Designing an antibody Fv against RelE

The target is the addiction module toxin RelE from Chromatiales bacterium.

Target sequence: MKLSFTSRASDDVQSIARFYARLHRSLGVDFINELYRTVSHLPANPELAPRVFRAYRRLTLRRFPYYVIYRIDREANLIRIAAVFHQHRRPDDWRGRVEEPTATYKITRIAA

Starting Fv, with VH and VL each numbered sequentially: VH: EVQLVESGGGLVQPGGSLRLSCAASGYTSIAYAVHWVRQAPGKGLEWIGGIDPNNGITIFSPKFKGRFTISADTSKNTAYLQMNSLRAEDTAVYYCARLDFYDDSEYWGQGTLVTVSS VL: DIQMTQSPSSLSASVGDRVTITCRASSSDKSIDVHWYQQKPGKAPKLLIYSTSSLESGVPSRFSGSRSGTDFTLTISSLQPEDFATYYCQQLNSNNTFGQGTKVEIK

This is the structural model for those sequences.
């Protein structure tokens, strides 16, 4: 089972990494490394996080105050990552995103 | 309108300690960082370090690590710079700056003067 | 640590001039990134350019940033009266070191 980020989820990750890098480059790198380490376990354990809205599950990062919104697409054999949001951000913001009929998905290489 | 106010500056003897505050008003972002920059009289800018208040992660220039600490109280929308073992070379105007994730803006206070003199 | 050597240390220019300020990094690390700040006497620094070439919100488009090799450049395409100030670069890859500053004075 492979990972897939929507284009908007990829943008979330890049925006957060750039935010921390504006404070200090090593924090941007640390965020990217923790994000990848955390989501890399999902292919082997897709149900790691509980459902929180419809088929979507929320996986919390340990060091950074962000969570990953994903669902399991068994027909495509993919873990689909839809959002990476700050833990204090309103859930309605990502719930609205995942209800959009034009959501797009791509595999994105995250630069350090 | 976002406003940052540094406070706690003043005259202190060598070897002493001082705590600066950086209070934000007119804005309550959930995703922000604070960093501190100083400027000795007639000199350039020097970065001290920063903090993400939501996870307490701090990062410092190695020059200040061990003498200075940065903390934050999100309930008061305030960040702090604790300065210990102060030296004459630490005499400067101290600025706080706030980086907001969602509006892509960096806000600065007007600075507070710290004078270290015997 | 990565040192930033800023040049010139000062310059004189007239309104309307094209002004170029350079910071040279002591390392060729391609991941080096630079912010540019403007500071007027008695005022806090103001961010102009972040991440080498990105314009901060509310900053006039006459300001631009670029990189060539180890040289990072701030350009003011047509100097205005409010642009007479001291400019600093800051690298973000190590100790977040500032350059020594470039004072832009009226000719």
């Amino acid at each position: 089972m492979k990972l897939s980020f929507t284009s908007r989820a990829s943008d979330d990750v890049q925006s957060i990494a750039r935010f921390y890098a504006r404070l200090h480059r090593s924090l941007g790198v640390d965020f990217i490394n923790e994000l990848y380490r955390t989501v890399s376990h999902l292919p082997a354990n897709p149900e790691l996080a509980p459902r929180v809205f419809r088929a979507y599950r929320r996986l919390t990062l340990r060091r950074f105050p962000y969570y990953v919104i994903y669902r399991i697409d068994r027909e495509a054999n993919l873990i689909r990552i839809a959002a990476v949001f700050h833990q204090h951000r309103r859930p309605d913001d990502w719930r609205g995103r995942v209800e959009e009929p034009t959501a797009t998905y791509k595999i994105t290489r995250i630069a350090a | 309108e976002v406003q940052l106010v540094e406070s706690g500056g003043g005259l202190v003897q060598p070897g002493g300690s001082l705590r600066l505050s950086c209070a934000a008003s007119g804005y309550t972002s959930i995703a922000y960082a604070v960093h501190w920059v100083r400027q000795a009289p007639g000199k350039g800018l020097e970065w001290i370090g920063g903090i993400d208040p939501n996870n307490g992660i701090t990062i410092f220039s190695p020059k200040f690590k061990g003498r200075f600490t940065i903390s934050a109280d999100t309930s008061k929308n305030t960040a702090y710079l604790q300065m210990n073992s102060l030296r004459a070379e630490d005499t400067a105007v101290y600025y706080c700056a706030r980086l907001d994730f969602y509006d892509d803006s960096e806000y600065w206070g007007q600075g507070t003067l710290v004078t270290v003199s015997s | 640590d990565i040192q930033m050597t800023q040049s010139p240390s000062s310059l004189s220019a007239s309104v309307g001039d094209r002004v170029t300020i350079t910071c040279r990094a002591s390392s060729s690390d391609k991941s080096i990134d630079v912010h540019w700040y403007q500071q007027k006497p008695g005022k806090a620094p103001k961010l102009l350019i972040y991440s080498t070439s990105s314009l901060e919100s509310g900053v006039p488009s006459r300001f631009s940033g670029s990189r060539s090799g180890t040289d990072f450049t701030l350009t003011i395409s047509s100097l205005q009266p409010e642009d007479f100030a001291t400019y600093y670069c800051q690298q973000l890859n190590s100790n977040n070191t500032f350059g020594q500053g470039t004072k832009v004075e009226i000719k």

All structures and effects described here are computed predictions rather than measurements, and real binding may differ.

The first trial makes VH p.Asn54Ser in CDR-H2, where the asparagine rests against target Pro65 and His86. One would expect the variant to bind more tightly than the starting design. Serine keeps the Pro65 contact and forms a hydrogen bond to His86, probably because the shorter side chain places its polar group better. This variant becomes the template, the design on which further substitutions are made.

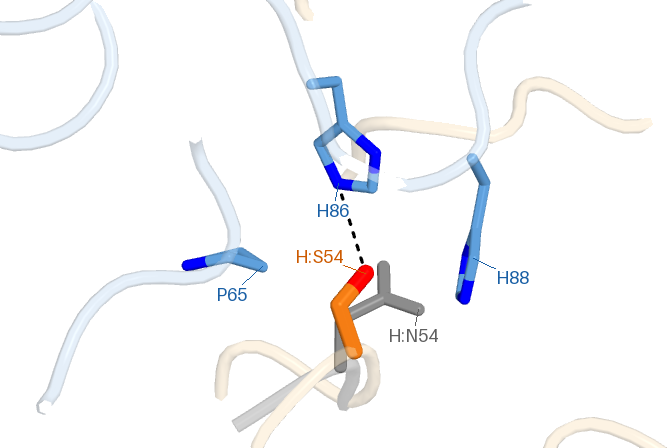
VH p.Asn54Ser, with the old side chain in gray, the new one in orange, and target Pro65, His86 and His88 in blue. Only one of the repeated predictions is pictured each time, with dashes for its possible hydrogen bonds; the text follows the consensus of the predictions, so the two can differ.

Trial 2 makes VH p.Ile59Asp in CDR-H2, replacing a side chain that touches target Leu23, His24 and Leu27. After this substitution, predicted affinity is far lower, and the template stands. No reliable bound arrangement emerges, but a charge beside two leucines would plausibly shed water without finding a partner.

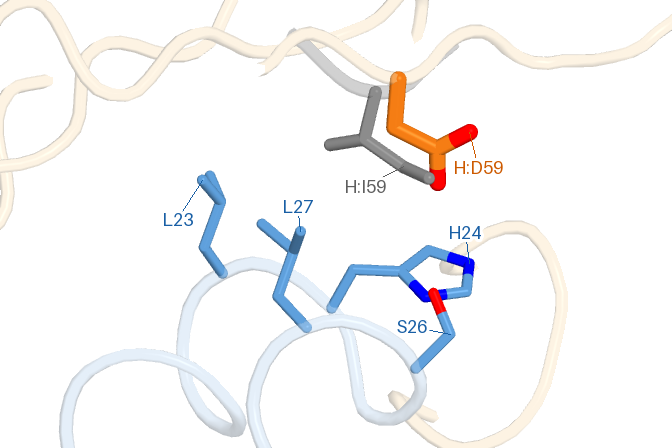
VH p.Ile59Asp laid onto the template's pose, with target Leu23, His24, Ser26 and Leu27.

Trial 3 combines VH p.Ala33Asn in CDR-H1 with VL p.Tyr50Trp in the framework. The alanine touches target Leu23, and the tyrosine target Arg22. Our calculations indicate that the pair strongly disfavors complex formation, so neither is kept. The variant cannot be placed on the target with confidence, and either substitution could be responsible.

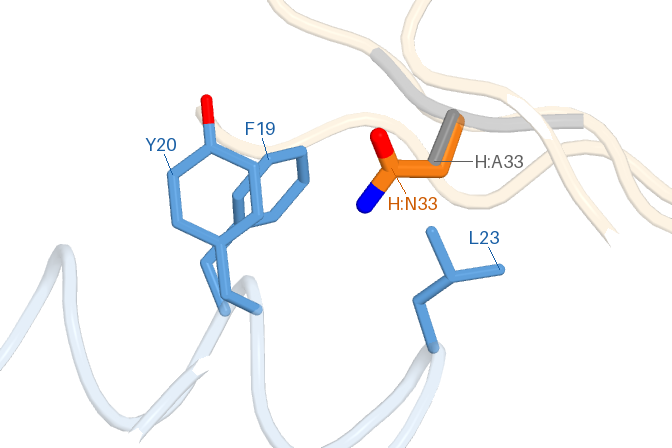
VH p.Ala33Asn beside target Phe19, Tyr20 and Leu23.

Trial 4 makes VH p.Ile30Gln in CDR-H1, where isoleucine meets target His86, His88 and Arg89. Predicted binding resembles that of the template, which is retained. Glutamine touches only His88, making a hydrogen bond to it, and VL Asn96 loses contact with target His24. The new bond may roughly offset the lost packing.

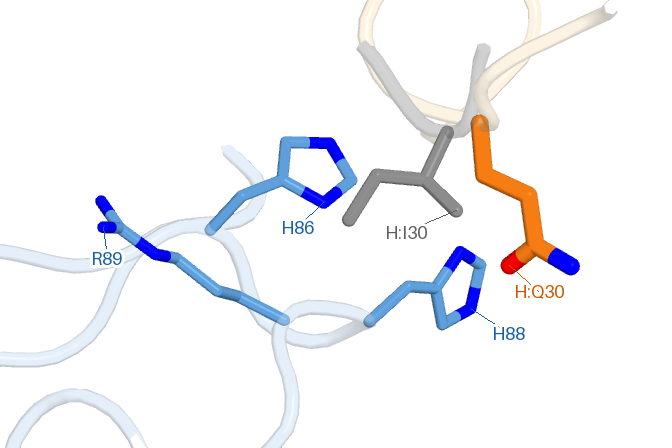
VH p.Ile30Gln with target His86, His88 and Arg89.

Trial 5 makes VH p.Asp52Tyr in CDR-H2. The aspartate lies against target Tyr20 and hydrogen-bonds to it. One would expect this variant to bind far more weakly than the template, and it is dropped. Tyrosine reaches target Phe19, Tyr20, Leu23 and Leu27 and bonds to the Tyr20 backbone, but VH Ile30, Trp47 and Ser54 lose their respective contacts with target Arg89, His24 and Pro65. The large ring seems to unsettle its surroundings while sacrificing the aspartate's bond.

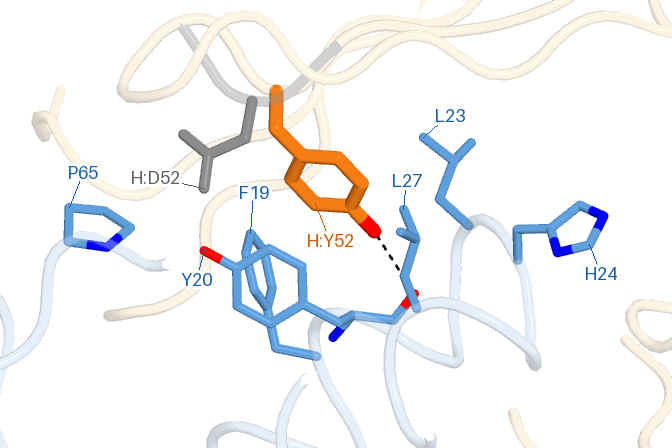
VH p.Asp52Tyr among target Phe19, Tyr20, Leu23 and Leu27.

Trial 6 pairs VH p.Leu99Gln in CDR-H3 with VL p.Asn93Trp in CDR-L3. The leucine contacts target Phe19 and Arg22, and the asparagine target Arg25. After these substitutions, modelled affinity is lower, and both are discarded. The new residues keep the same partners. Target Arg22 gains a salt bridge to VH Glu106 but loses VL Tyr50 and a backbone hydrogen bond to VL His35, while VH Trp47 leaves target His24. This rearrangement may explain the decline, though neither substitution is isolated.

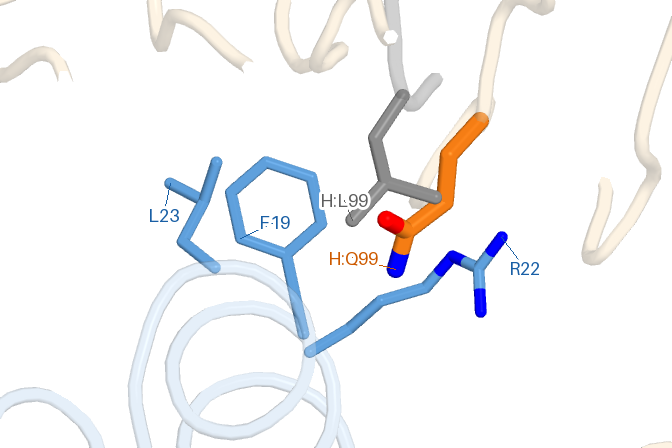
VH p.Leu99Gln with target Phe19, Arg22 and Leu23.

Trial 7 makes VH p.Phe101Tyr and VH p.Asp104Gly, both in CDR-H3. The phenylalanine lies on target Ser15, Ile16 and Phe19, and the aspartate forms a salt bridge with target Arg22. Our calculations indicate that complex formation is strongly disfavored, leaving the template unchanged. The new contacts are too uncertain to read. Glycine cannot supply the salt bridge and may loosen the loop, but the added hydroxyl could also contribute.

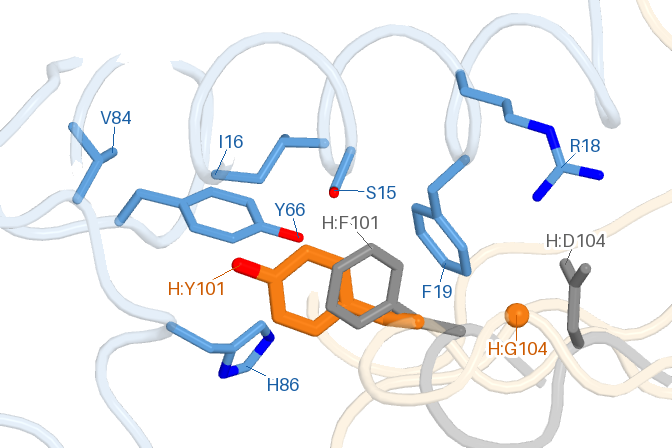
VH p.Phe101Tyr and VH p.Asp104Gly, with target residues including Ser15, Ile16, Arg18 and Phe19.

Trial 8 makes VH p.Phe101Trp alone, changing the ring that covers target Ser15, Ile16 and Phe19. Predicted binding trails that of the template, so phenylalanine stays. Tryptophan retains Ile16 and Phe19 but loses Ser15, suggesting that a larger ring fits this stretch of helix less well.

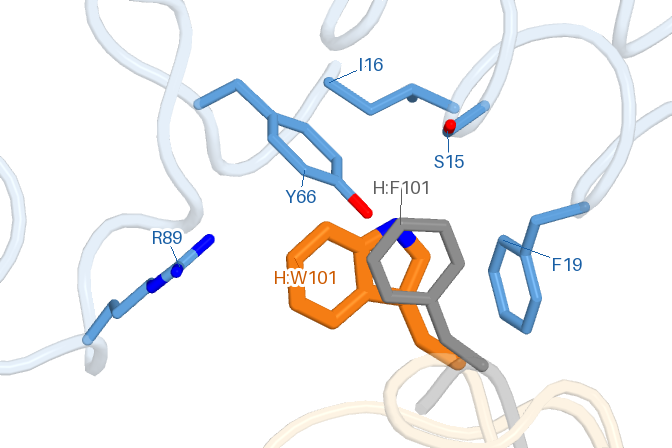
VH p.Phe101Trp with target Ser15, Ile16, Phe19, Tyr66 and Arg89.

Trial 9 makes VH p.Ala33Leu, where alanine reaches only target Leu23. One would expect the variant to bind more tightly than the template. Leucine spans target Phe19, Tyr20 and Leu23, and VL Ser31 gains contact with target Arg25. The longer nonpolar side chain probably fills space left open against the helix's hydrophobic face. This variant is the new template.

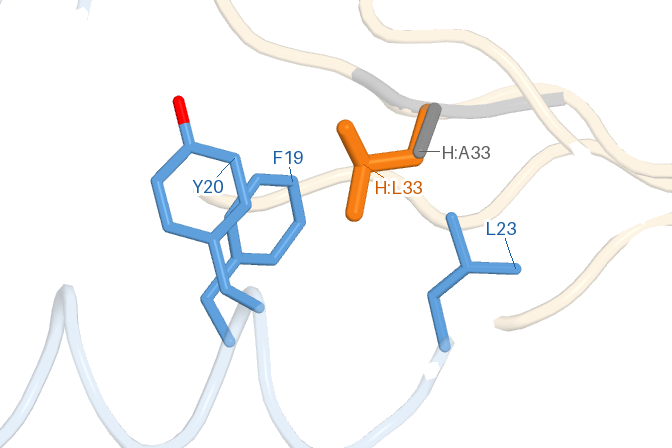
VH p.Ala33Leu beside target Phe19, Tyr20 and Leu23.

Trial 10 combines VH p.Ala31Trp in CDR-H1 with VH p.Ile59Tyr. The alanine touches target His86, and the isoleucine target Leu23, His24 and Leu27. After both substitutions, computed affinity is much lower, and neither is kept. Tryptophan contacts target Ile16, Phe19, Tyr66, His86 and Arg89 and hydrogen-bonds to Tyr66, whereas the new tyrosine retains only Leu27. VH Ile30, Asn55 and Ile57 lose target Arg89, Pro65 and Phe64, respectively. Either bulky residue may be displacing its neighbors.

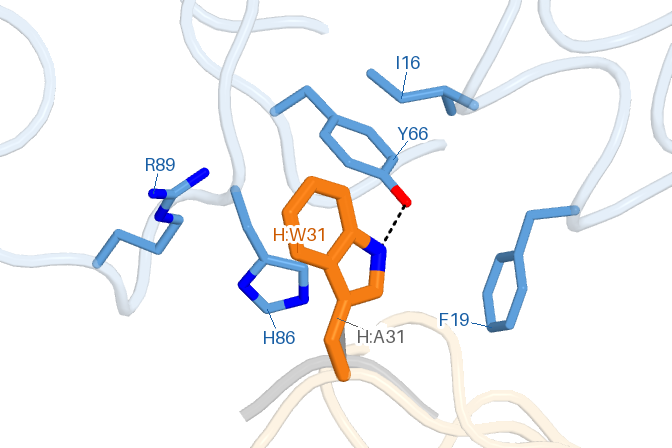
VH p.Ala31Trp with target Ile16, Phe19, Tyr66, His86 and Arg89.

Trial 11 makes VH p.Ile59Gln, again beside target Leu23, His24 and Leu27. Our calculations indicate that it strongly disfavors complex formation, so isoleucine stays. Glutamine keeps His24 and Leu27 but loses Leu23. Together with the aspartate and tyrosine variants, this suggests that the site needs a compact, nonpolar side chain.

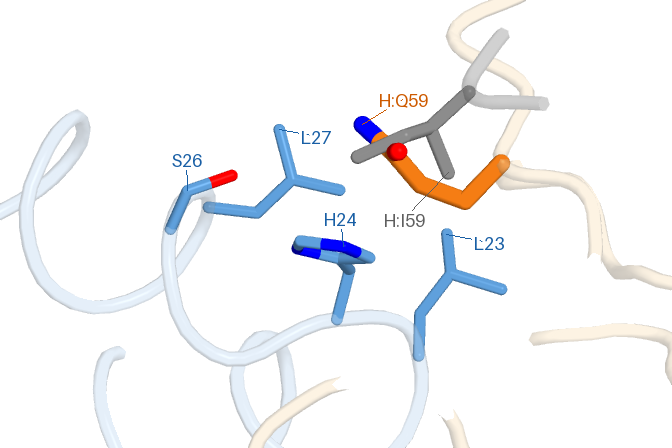
VH p.Ile59Gln with target Leu23, His24, Ser26 and Leu27.

Trial 12 pairs VH p.Asn55Ser in CDR-H2 with VL p.Leu92Thr in CDR-L3. The asparagine touches target Pro65 and hydrogen-bonds to the backbone of target Arg63. The leucine touches target Arg22 and shares a backbone-to-backbone hydrogen bond with target Arg25. Predicted binding surpasses that of the template, and both substitutions are carried forward. Serine keeps only the Pro65 contact and threonine only the backbone bond. These contacts do not explain the gain, and neither substitution can be credited alone.

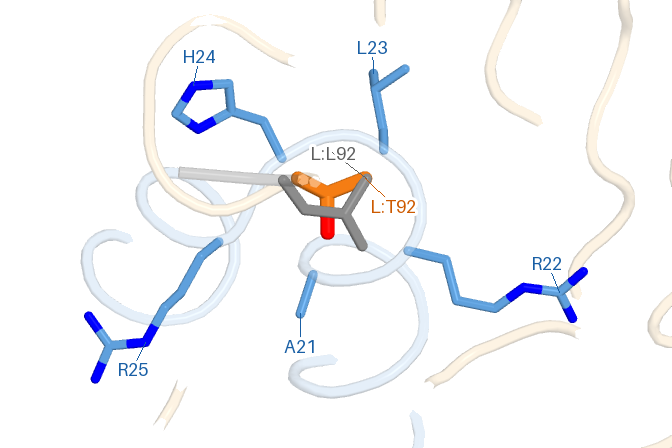
VL p.Leu92Thr beside target Ala21, Arg22, Leu23, His24 and Arg25.

Trial 13 makes VH p.Leu33Tyr, where leucine sits against target Phe19, Tyr20 and Leu23. One would expect weaker binding than with the template, so leucine remains. Tyrosine exchanges Tyr20 for target Arg22 and hydrogen-bonds to the Leu23 backbone. Target Arg89 gains a hydrogen bond to VH Tyr102 but loses VH Ile30. The ring may be too long to settle where leucine does.

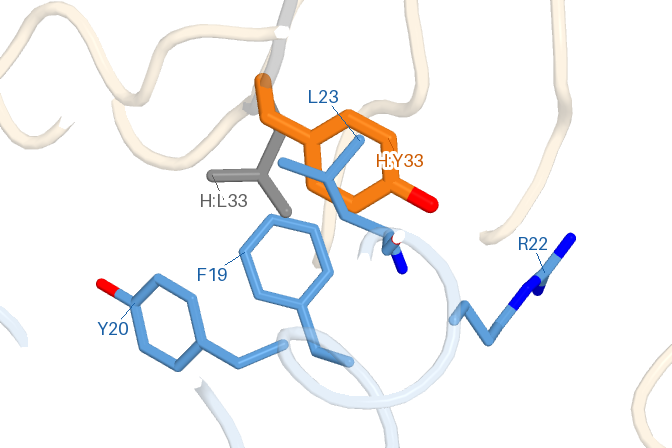
VH p.Leu33Tyr with target Phe19, Tyr20, Arg22 and Leu23.

Trial 14 makes VH p.Ile30Pro. In this template the isoleucine touches target His88 and Arg89. Modelled binding resembles that of the template, which is kept. Proline retains His88 and loses Arg89, while its backbone hydrogen-bonds to target His86. As with glutamine here, packing appears to trade evenly for a polar contact.

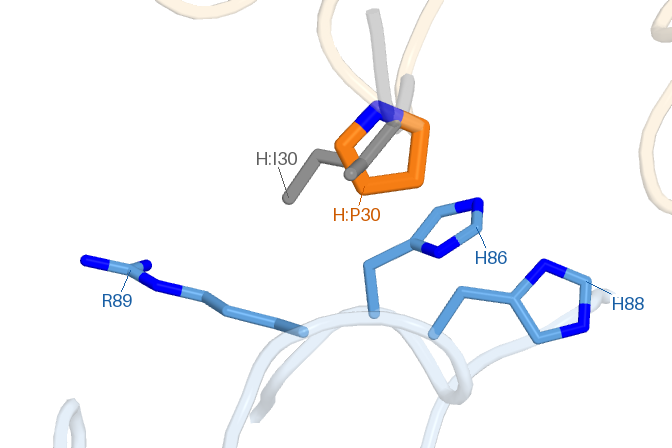
VH p.Ile30Pro with target His86, His88 and Arg89.

Trial 15 makes VH p.Leu99Val, shortening the side chain that meets target Phe19 and Arg22. Our calculations indicate that this greatly disfavors complex formation, and it is set aside. Valine touches both residues, but VL Ser31 loses its packing and hydrogen bond with target Arg25, and VL His35 its bond to the Arg22 backbone. The latter also disappears in the variant with VH Gln99, so leucine's shape may help seat the helix against VL.

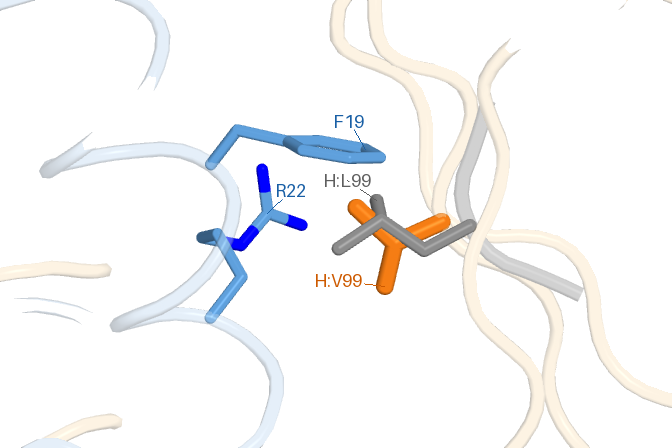
VH p.Leu99Val beside target Phe19 and Arg22.

Trial 16 combines VH p.Leu33Ile with VH p.Phe101Met. The leucine contacts target Phe19, Tyr20 and Leu23, and the phenylalanine target Ser15, Ile16 and Phe19. Predicted binding falls far behind that of the template, and neither is adopted. Both new residues keep those partners. VH Tyr102 and VL Thr92 gain hydrogen bonds to the backbones of target His86 and Ala21, respectively. Target Arg22 switches its salt bridge from VL Glu56 to VH Glu106 and loses its bond to VL His35. Altered shape at either position may shift the helix.

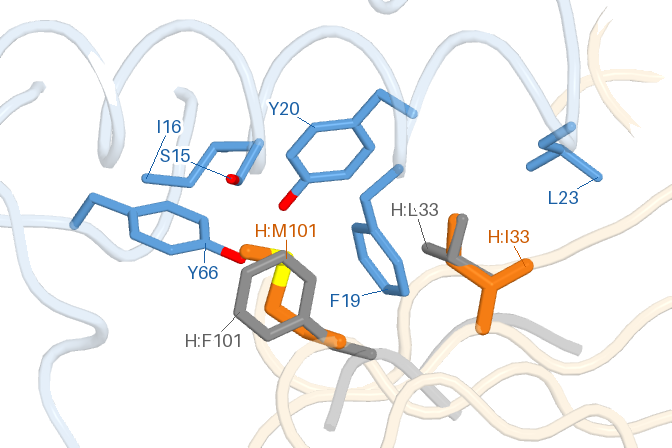
VH p.Leu33Ile and VH p.Phe101Met with target Ser15, Ile16, Phe19, Tyr20 and Leu23.

The best design overall carries VH p.Ala33Leu, VH p.Asn54Ser, VH p.Asn55Ser and VL p.Leu92Thr. Its interface is modelled with confidence, and it is predicted to bind far better than the starting Fv.

Final sequence: VH: EVQLVESGGGLVQPGGSLRLSCAASGYTSIAYLVHWVRQAPGKGLEWIGGIDPSSGITIFSPKFKGRFTISADTSKNTAYLQMNSLRAEDTAVYYCARLDFYDDSEYWGQGTLVTVSS VL: DIQMTQSPSSLSASVGDRVTITCRASSSDKSIDVHWYQQKPGKAPKLLIYSTSSLESGVPSRFSGSRSGTDFTLTISSLQPEDFATYYCQQTNSNNTFGQGTKVEIK

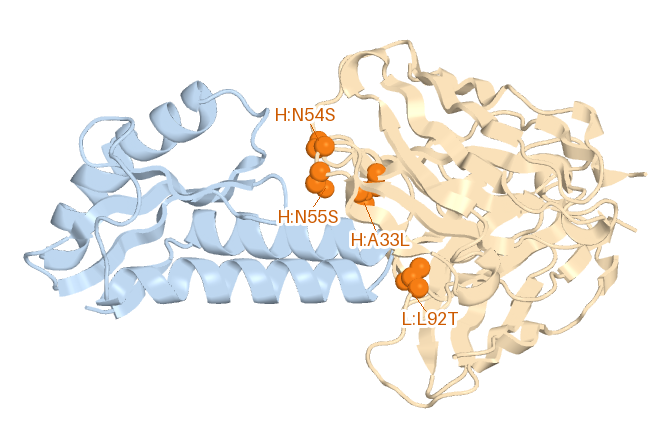
The whole final complex, with the target in pale blue, the binder in pale orange, and side chains that differ from the start as orange spheres.

The predictions favor closely fitting nonpolar side chains along the target's helical surface: VH Leu33 and Leu99 around target Phe19, VH Phe101 by target Ile16, and VH Ile59 against target Leu23 and Leu27. Polar contacts surround this core. The favored design keeps VH Asp52 bonded to target Tyr20, VH Asp104 and VL Glu56 paired with target Arg22, and VL hydrogen bonds along target Arg22 to Arg25. A small hydroxyl side chain suits VH position 54 beside target His86, while VH Ser55 and VL Thr92 are supported only as a pair. VH position 30 tolerates both glutamine and proline.

The predictions argue against polar residues at VH position 59, larger aromatic side chains at VH positions 33, 52 and 101, and shortening VH Leu99 to valine. They favor filling available space while preserving the neighbors' contacts, since extra contacts at one position often come with losses elsewhere.